Scientist: The starting design is an 82-residue minibinder against a DUF4237 domain-containing protein from Chondromyces, possibly just one domain of it.

Target: MIQLVASNTQSEGDWNSDMWGAVSLWPGDKVYCGRPGRGIYFTNAETIRNFATSPQDLWEALQVPSHAQHGYRMELEEYMVLYPVSVPAGRCRNNGDYGGGGGFQYMIKDVDQLLTPTGRVLNLGRGAHLEV

Starting binder: MEAVRQKMRELQSDPEAYALLESIGAEGIYSGETMEEKKEFFRKKIAEHEKIFDEAGASPESKEMLAEILAFMADHKKKKLQ

The predicted pose of the binder on its target:
């Protein structure tokens, strides 16, 4: 039931592995995704501290385009890692279309098996006052 | 966090502490209705066995983090069984 040593490695098969390295996540680690609408892309507290002076700044750091009708997501949902896992991760590159990059991003499959929401939601409208 | 992570890895490699963590985890699957109730259950269980966790090197911060992780694991497993 309890496993504190990494024994799971997620596949790099369908994504461009030349742009991503393998990074280990451990039980108790926290990762964050946009709310509403959970995908498989997560970020870390460092990225939020560095870039979440506005929703636009954060999502541009993560190369996420604004929704034509709804704009940028205004909230982040916090997740705790429950099981050790090695996942593709890296800094987002500047591709010119979606912002300057520089944020750190994880690609995590099997979210319902490996992560659990903590119940904490971060409001990006707080800008520089956002506590992570 | 790195120091706490290292201590958790050491606990897993200690057979007595690891077996105790598994027993405590299994005991706590249905350990309360709220997350705070679950955390308190695990705090008490870790305290009941404080000598083993102290000898394995668990700091007060590590014990609190263990209790939190166990509470979220128990909640997650309970939801999967439903």
């Amino acid at each position: 039931m309890i496993q504190l040593v990494a024994s799971n490695t997620q596949s790099e098969g369908d994504w461009n592995s030349d742009m991503w390295g393998a990074v280990s996540l451990w039980p108790g680690d926290k990762v964050y995704c946009g709310r509403p609408g959970r995908g498989i892309y997560f970020t870390n507290a460092e990225t939020i501290r560095n870039f979440a002076t506005s929703p636009q700044d954060l999502w541009e750091a993560l190369q996420v385009p604004s929704h034509a009708q709804h704009g940028y997501r205004m909230e982040l949902e916090e997740y705790m890692v429950l099981y050790p896992v090695s996942v593709p991760a890296g800094r987002c590159r500047n591709n010119g279309d979606y912002g300057g990059g520089g944020g750190f991003q994880y690609m995590i499959k099997d979210v319902d098996q490996l992560l659990t929401p903590t119940g904490r939601v971060l409001n990006l409208g707080r800008g520089a006052h956002l506590e992570v | 966090m790195e120091a706490v992570r290292q201590k958790m890895r050491e606990l897993q490699s200690d057979p007595e502490a690891y077996a105790l963590l598994e027993s405590i985890g299994a005991e706590g699957i249905y350990s309360g209705e709220t997350m705070e109730e679950k955390k308190e259950f695990f705090r008490k269980k870790i305290a009941e066995h404080e000598k083993i966790f102290d000898e394995a090197g668990a700091s007060p911060e590590s014990k609190e983090m263990l209790a939190e992780i166990l509470a979220f694991m128990a909640d997650h497993k309970k939801k999967k069984l439903q």

How does it sit?

Colleague: The binder's fourth helix makes most of the contacts, laying Glu68, Ile69, Phe72, Met73 and His76 across a target surface that includes Pro27, Met80, Leu82 and Thr116. From the first helix, Arg5 forms a salt bridge with target Asp29, and Arg9 rests on target Trp26. Every structure and binding effect here comes from computer prediction, not measurement.

Scientist: Binder Lys77, in the fourth helix, has no steady target contact. Could Lys77 to Asn boost binding?

Colleague: No, predicted binding drops sharply, and the variant has no reliable placement on the target. The contacts don't explain why.

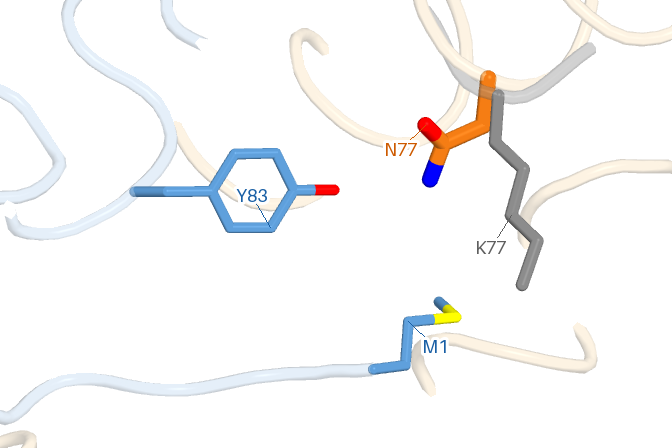
Lys77 to Asn overlaid on the earlier pose near target Met1 and Tyr83, with the old side chain gray, the new one orange and target residues blue. The close-ups each come from a single predicted structure, whose polar contacts are dashed; the description keeps to bonds found in a majority of the models.

Scientist: Does Lys77 to Phe, at the same spot, loosen the hold?

Colleague: Yes, the modelled hold is far weaker, again without a settled pose. Since a small polar residue and a large aromatic one both lose out, lysine's charge or flexibility may matter.

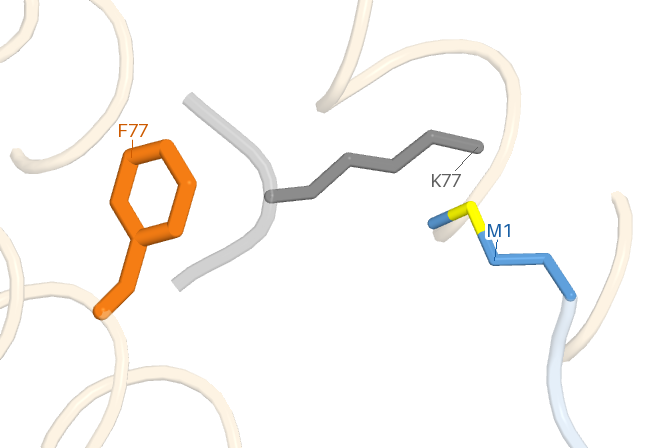
Lys77 to Phe overlaid on the earlier pose near target Met1.

Scientist: Gln12, in the first helix, just grazes target Ile2. Does Gln12 to Ile improve or spoil binding?

Colleague: It is predicted to spoil it badly, leaving the docking uncertain. Isoleucine branches close to the backbone, which may fit poorly at this point in the helix.

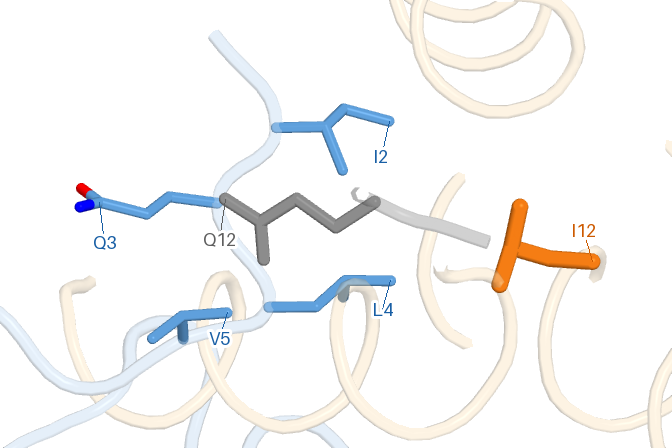
Gln12 to Ile overlaid on the earlier pose beside target Ile2, Gln3, Leu4 and Val5.

Scientist: Leu70, in the fourth helix, makes no lasting target contact. Does Leu70 to Lys push affinity up or down?

Colleague: Far down, by prediction, with no dependable pose. The leucine may help pack the binder's helices together, a job a charged side chain does poorly.

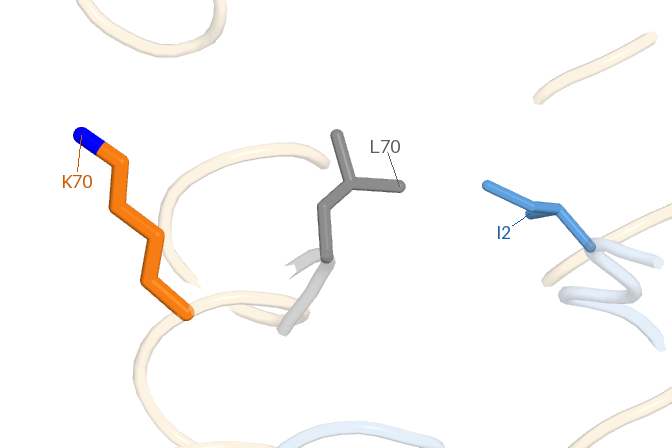
Leu70 to Lys overlaid on the earlier pose near target Ile2.

Scientist: Ala26, in the second helix, has no stable target contact either. Is Ala26 to Asp stronger, weaker or unchanged?

Colleague: A stronger predicted binder, and it becomes the current lead. Asp26 lies against target Met1 and hydrogen-bonds to its backbone, which alanine's methyl group cannot do. Binder Gln12, Met73 and Lys77 also gain contacts with target Pro27, Leu4 and Ile2, respectively. The added anchor may help seat the binder.

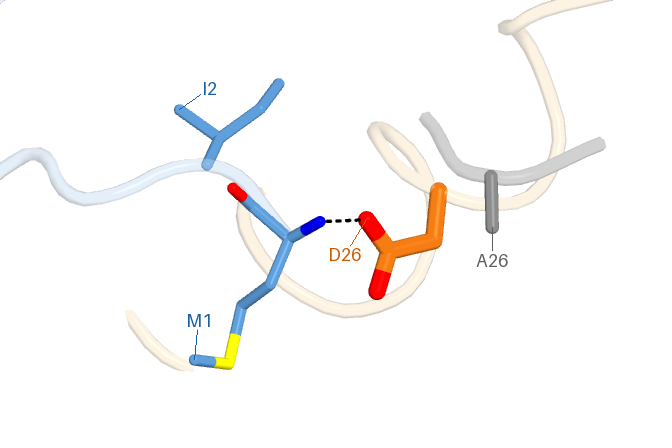
Ala26 to Asp beside target Met1 and Ile2.

Scientist: Nearby, binder Ile24 doesn't consistently touch the target. Is Ile24 to Leu better, worse or a tie?

Colleague: Much worse in the prediction. Leucine makes no steady contact either, while binder Lys77 loses target Ile2 and binder Gln12 picks up target Leu4. Perhaps the different branching alters the binder's internal packing.

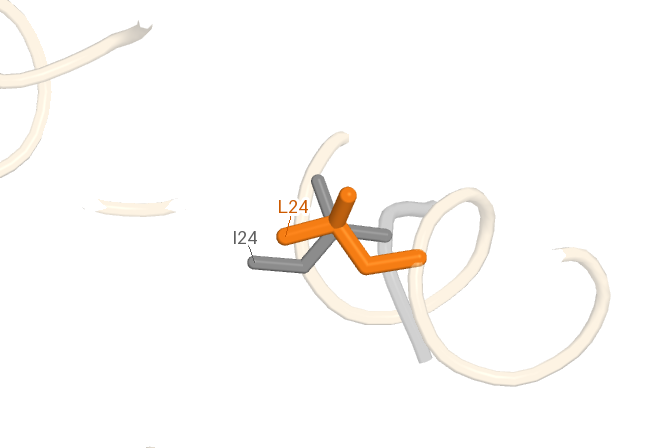
Ile24 to Leu, with no target residue close enough to show.

Scientist: Gln12 now rests on target Pro27, while Met65, in the fourth helix, has no regular target contact. Could Gln12 to Tyr together with Met65 to Lys boost binding?

Colleague: Yes, predicted binding rises, and both swaps enter the current lead. The pose shifts, and binder Met73 and Lys77 let go of target Leu4 and Ile2. Tyr12 sits on Pro27, plausibly because aromatic rings stack well on proline. Lys65 ends up near target Lys30, a pairing of like charges that would normally repel. Neither swap can be credited alone.

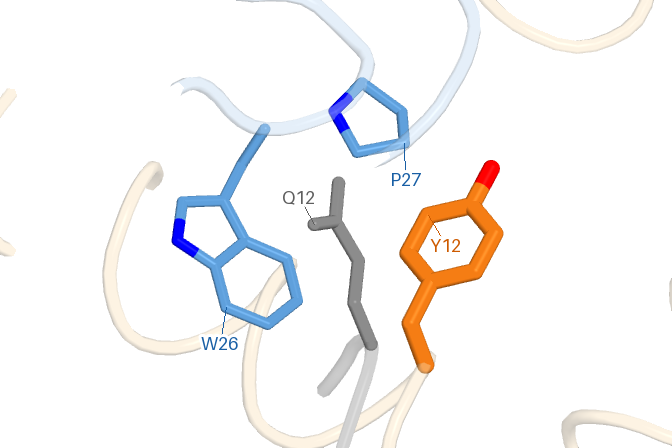
Gln12 to Tyr beside target Trp26 and Pro27.

Scientist: Glu40, in the third helix, has no steady partner on the target. Does Glu40 to Ala weaken the hold?

Colleague: No, the computed hold gets firmer, so this swap joins the current lead. Ala40 has no partner either, but binder Tyr18 now meets target Pro84. The benefit seems indirect, possibly because alanine favors a helix.

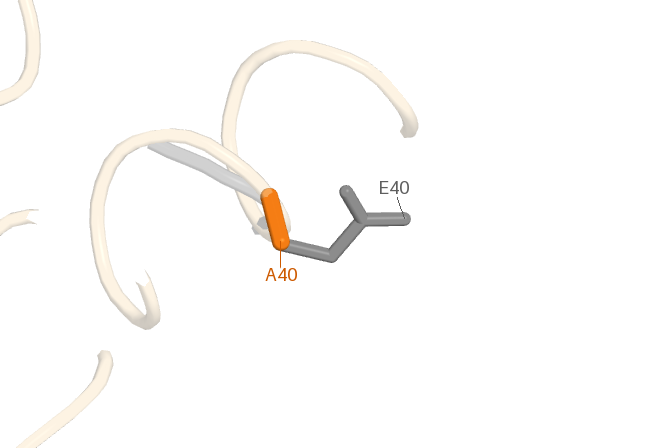
Glu40 to Ala, with no target residue near enough to draw.

Scientist: In the fourth helix, Ile69 covers target Pro27 and Gly28, and Met73 touches target Leu82. Does Ile69 to Val plus Met73 to Ile improve or spoil things?

Colleague: The pair is expected to spoil binding severely. Both positions keep those partners, though binder Arg5 no longer packs against target Asp29. This variant alone can't say which swap is responsible.

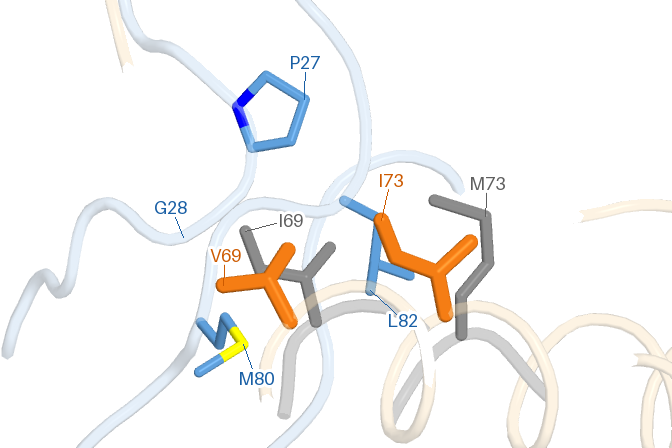
Ile69 to Val and Met73 to Ile with target Pro27, Gly28, Met80 and Leu82.

Scientist: Does Met73 to Ile by itself, opposite target Leu82, move affinity up or down?

Colleague: Steeply down in the prediction, so it could account for the pair's loss. Ile73 touches target Leu82 and Tyr83, but binder Arg5 loses its packing on target Asp29. Binder Lys65 also gives up the packing and backbone hydrogen bond it has with target Gly28 in the current lead. A stiff, branched residue may seat the helix differently from flexible methionine.

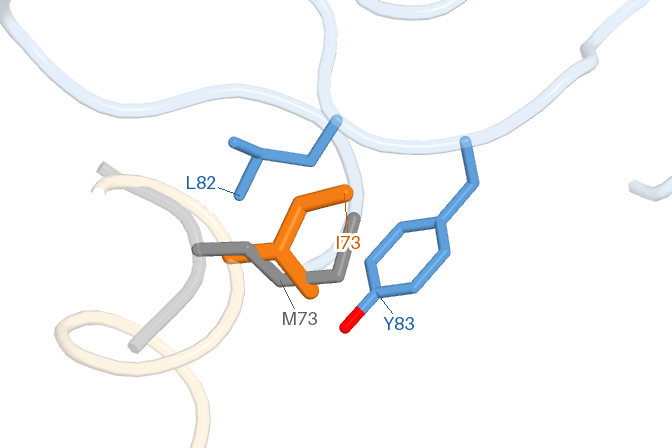
Met73 to Ile beside target Leu82 and Tyr83.

Scientist: And Ile69 to Val alone, over target Pro27 and Gly28: stronger, weaker or unchanged?

Colleague: Essentially no predicted change, and the current lead keeps isoleucine. Valine stays on Pro27 and trades Gly28 for target Met80. A slightly smaller branched hydrophobe apparently serves about as well.

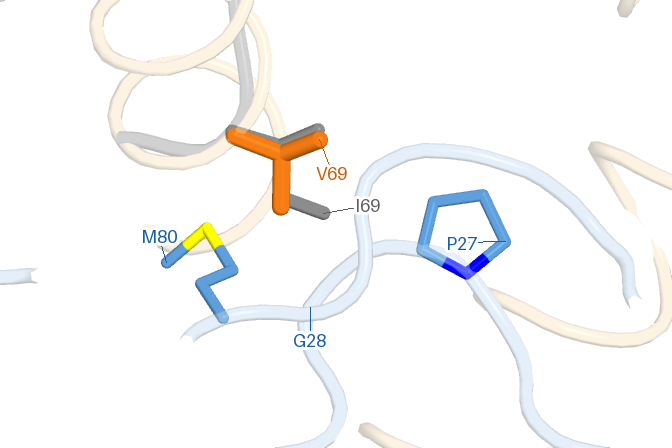
Ile69 to Val with target Pro27, Gly28 and Met80.

Scientist: Binder Arg9 leans on target Trp26. Would you tag Arg9 to Gln better, worse or a tie?

Colleague: A predicted tie, so arginine stays. Glutamine also lies against the tryptophan, suggesting that this contact doesn't need a positive charge.

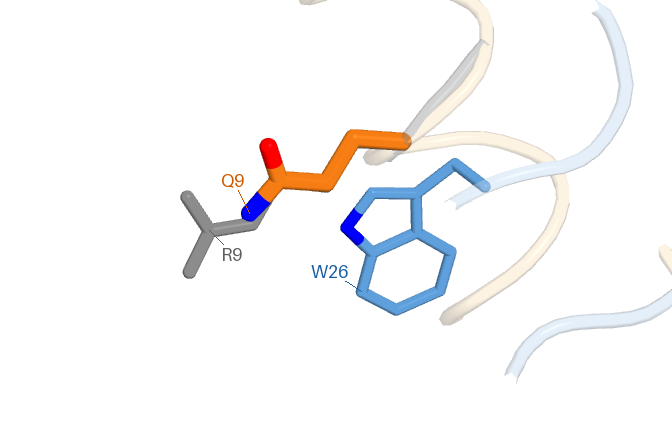
Arg9 to Gln beside target Trp26.

Scientist: Binder His76 touches target Leu82, Gln113 and Thr116, and hydrogen-bonds to the backbone of target Asp112. Could His76 to Phe boost binding?

Colleague: No, modelled binding falls a long way. Phenylalanine contacts target Leu82, Tyr83, Asp112 and Gln113, but has no ring nitrogen to make the hydrogen bond, which is the likely problem. Binder Arg5 also loses its packing on target Asp29, and binder Lys65 its bond to target Gly28.

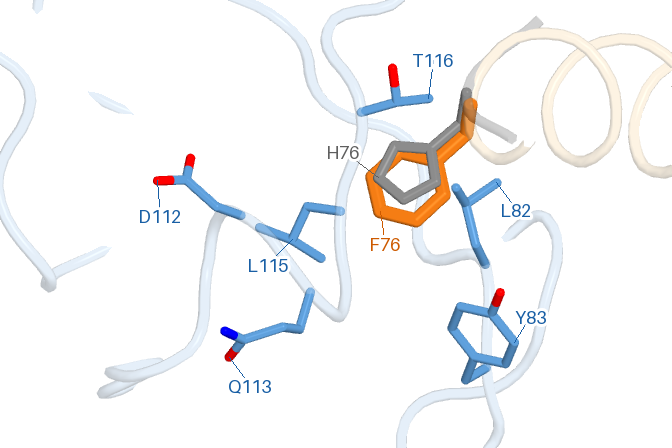
His76 to Phe among target Leu82, Tyr83, Asp112, Gln113, Leu115 and Thr116.

Scientist: Binder Arg5 has its salt bridge to target Asp29, and Ile69 sits on target Pro27 and Gly28. Does Arg5 to Trp with Ile69 to Thr reduce the hold?

Colleague: Yes, the predicted hold is greatly reduced. Trp5 lies on Gly28 and Asp29 with no salt bridge, and Thr69 keeps its partners and adds target Met80. Binder Tyr12 gains a hydrogen bond to Pro27's backbone, but binder Tyr18, Lys65 and Met73 all lose packing contacts. The missing charge pair, a hydroxyl in a greasy spot, or both could be at fault.

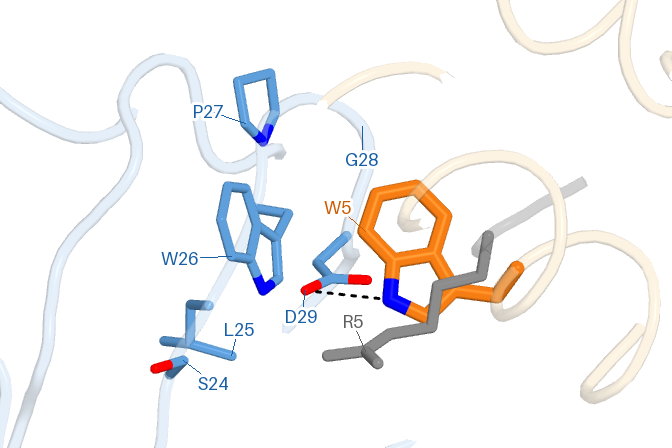
Arg5 to Trp beside target Ser24, Leu25, Trp26, Pro27, Gly28 and Asp29.

Scientist: Over that same Pro27 and Gly28 patch, does Ile69 to Met help or harm?

Colleague: It does heavy harm to computed binding. Met69 keeps both partners and adds target Met80, and binder Tyr12 reaches target Pro84, while binder His76 slips off target Thr116. Since valine is tolerated, the site seems to prefer a compact hydrophobe to a long, flexible one.

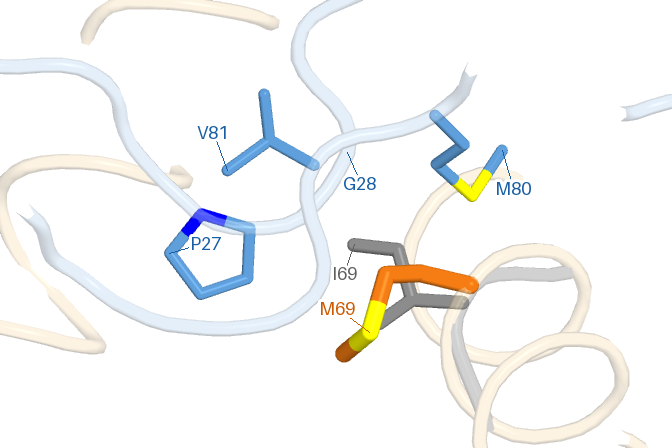
Ile69 to Met with target Pro27, Gly28, Met80 and Val81.

Scientist: Met8, in the first helix, only brushes target Pro27. Does Met8 to Leu send affinity up or down?

Colleague: Down, in the prediction. Leucine has no steady target contact, binder Arg5 loses its packing on target Asp29, and binder Lys65 comes off target Gly28. Methionine may help position those residues.

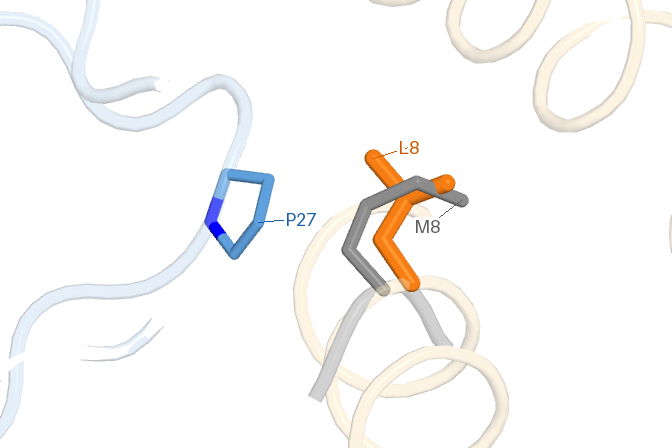
Met8 to Leu near target Pro27.

Scientist: In the current lead, binder Lys77 lightly touches target Tyr83. Is Lys77 to Leu stronger, weaker or unchanged?

Colleague: A far weaker predicted binder, with no trustworthy pose. Leucine suits helices well, so helix preference alone is an unlikely explanation. All three replacements remove a positive charge, but the contacts don't reveal why that would matter.

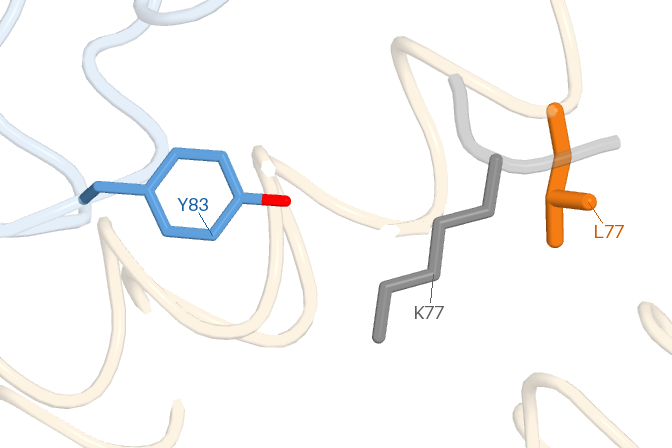
Lys77 to Leu overlaid on the earlier pose near target Tyr83.

Scientist: Which design comes out best overall?

Colleague: The one carrying Ala26 to Asp, Gln12 to Tyr, Met65 to Lys and Glu40 to Ala. It is predicted to bind far better than the start, with a confidently modelled interface, although Asp26's contact with target Met1 is no longer evident.

Final binder: MEAVRQKMRELYSDPEAYALLESIGDEGIYSGETMEEKKAFFRKKIAEHEKIFDEAGASPESKEKLAEILAFMADHKKKKLQ

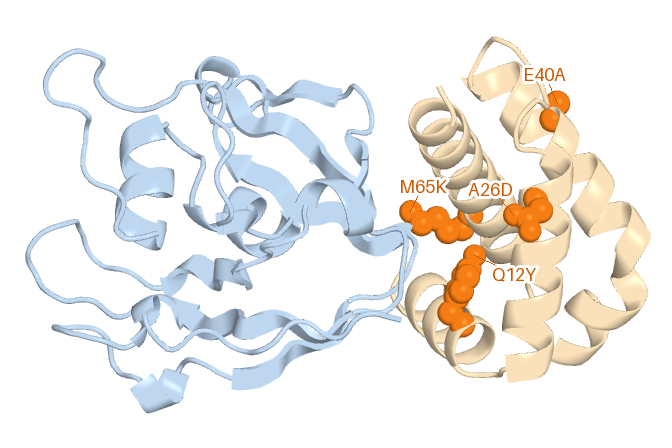
The whole final complex, with the target pale blue, the binder pale orange and side chains that differ from the start as orange spheres.

Scientist: So what does this target want from a binder?

Colleague: Along the binder's fourth helix, the predictions favor a compact hydrophobe, Ile or Val, at 69 over target Pro27, and flexible Met at 73 against target Leu82. At 76 they favor His, whose ring both packs and hydrogen-bonds to the backbone of target Asp112. Binder Glu68 and Phe72 cover target Met80, with Phe72 extending to Thr116 and Thr118, though neither position is varied.

In the first helix, the favored design keeps Arg5 paired with target Asp29 and sets Tyr12 and Ser13 against target Trp26, where position 9 accepts Arg or Gln. Binder Tyr18 meets target Pro84, and Lys65 bonds to the backbone of target Gly28. The evidence for Arg5, Tyr12 and Lys65 comes only from paired swaps.

The predictions argue against Ile at 12 or 73, Met at 69 and Phe at 76. They also favor keeping Met8, Ile24, Leu70 and Lys77, so a binder residue with little target contact isn't necessarily free to change.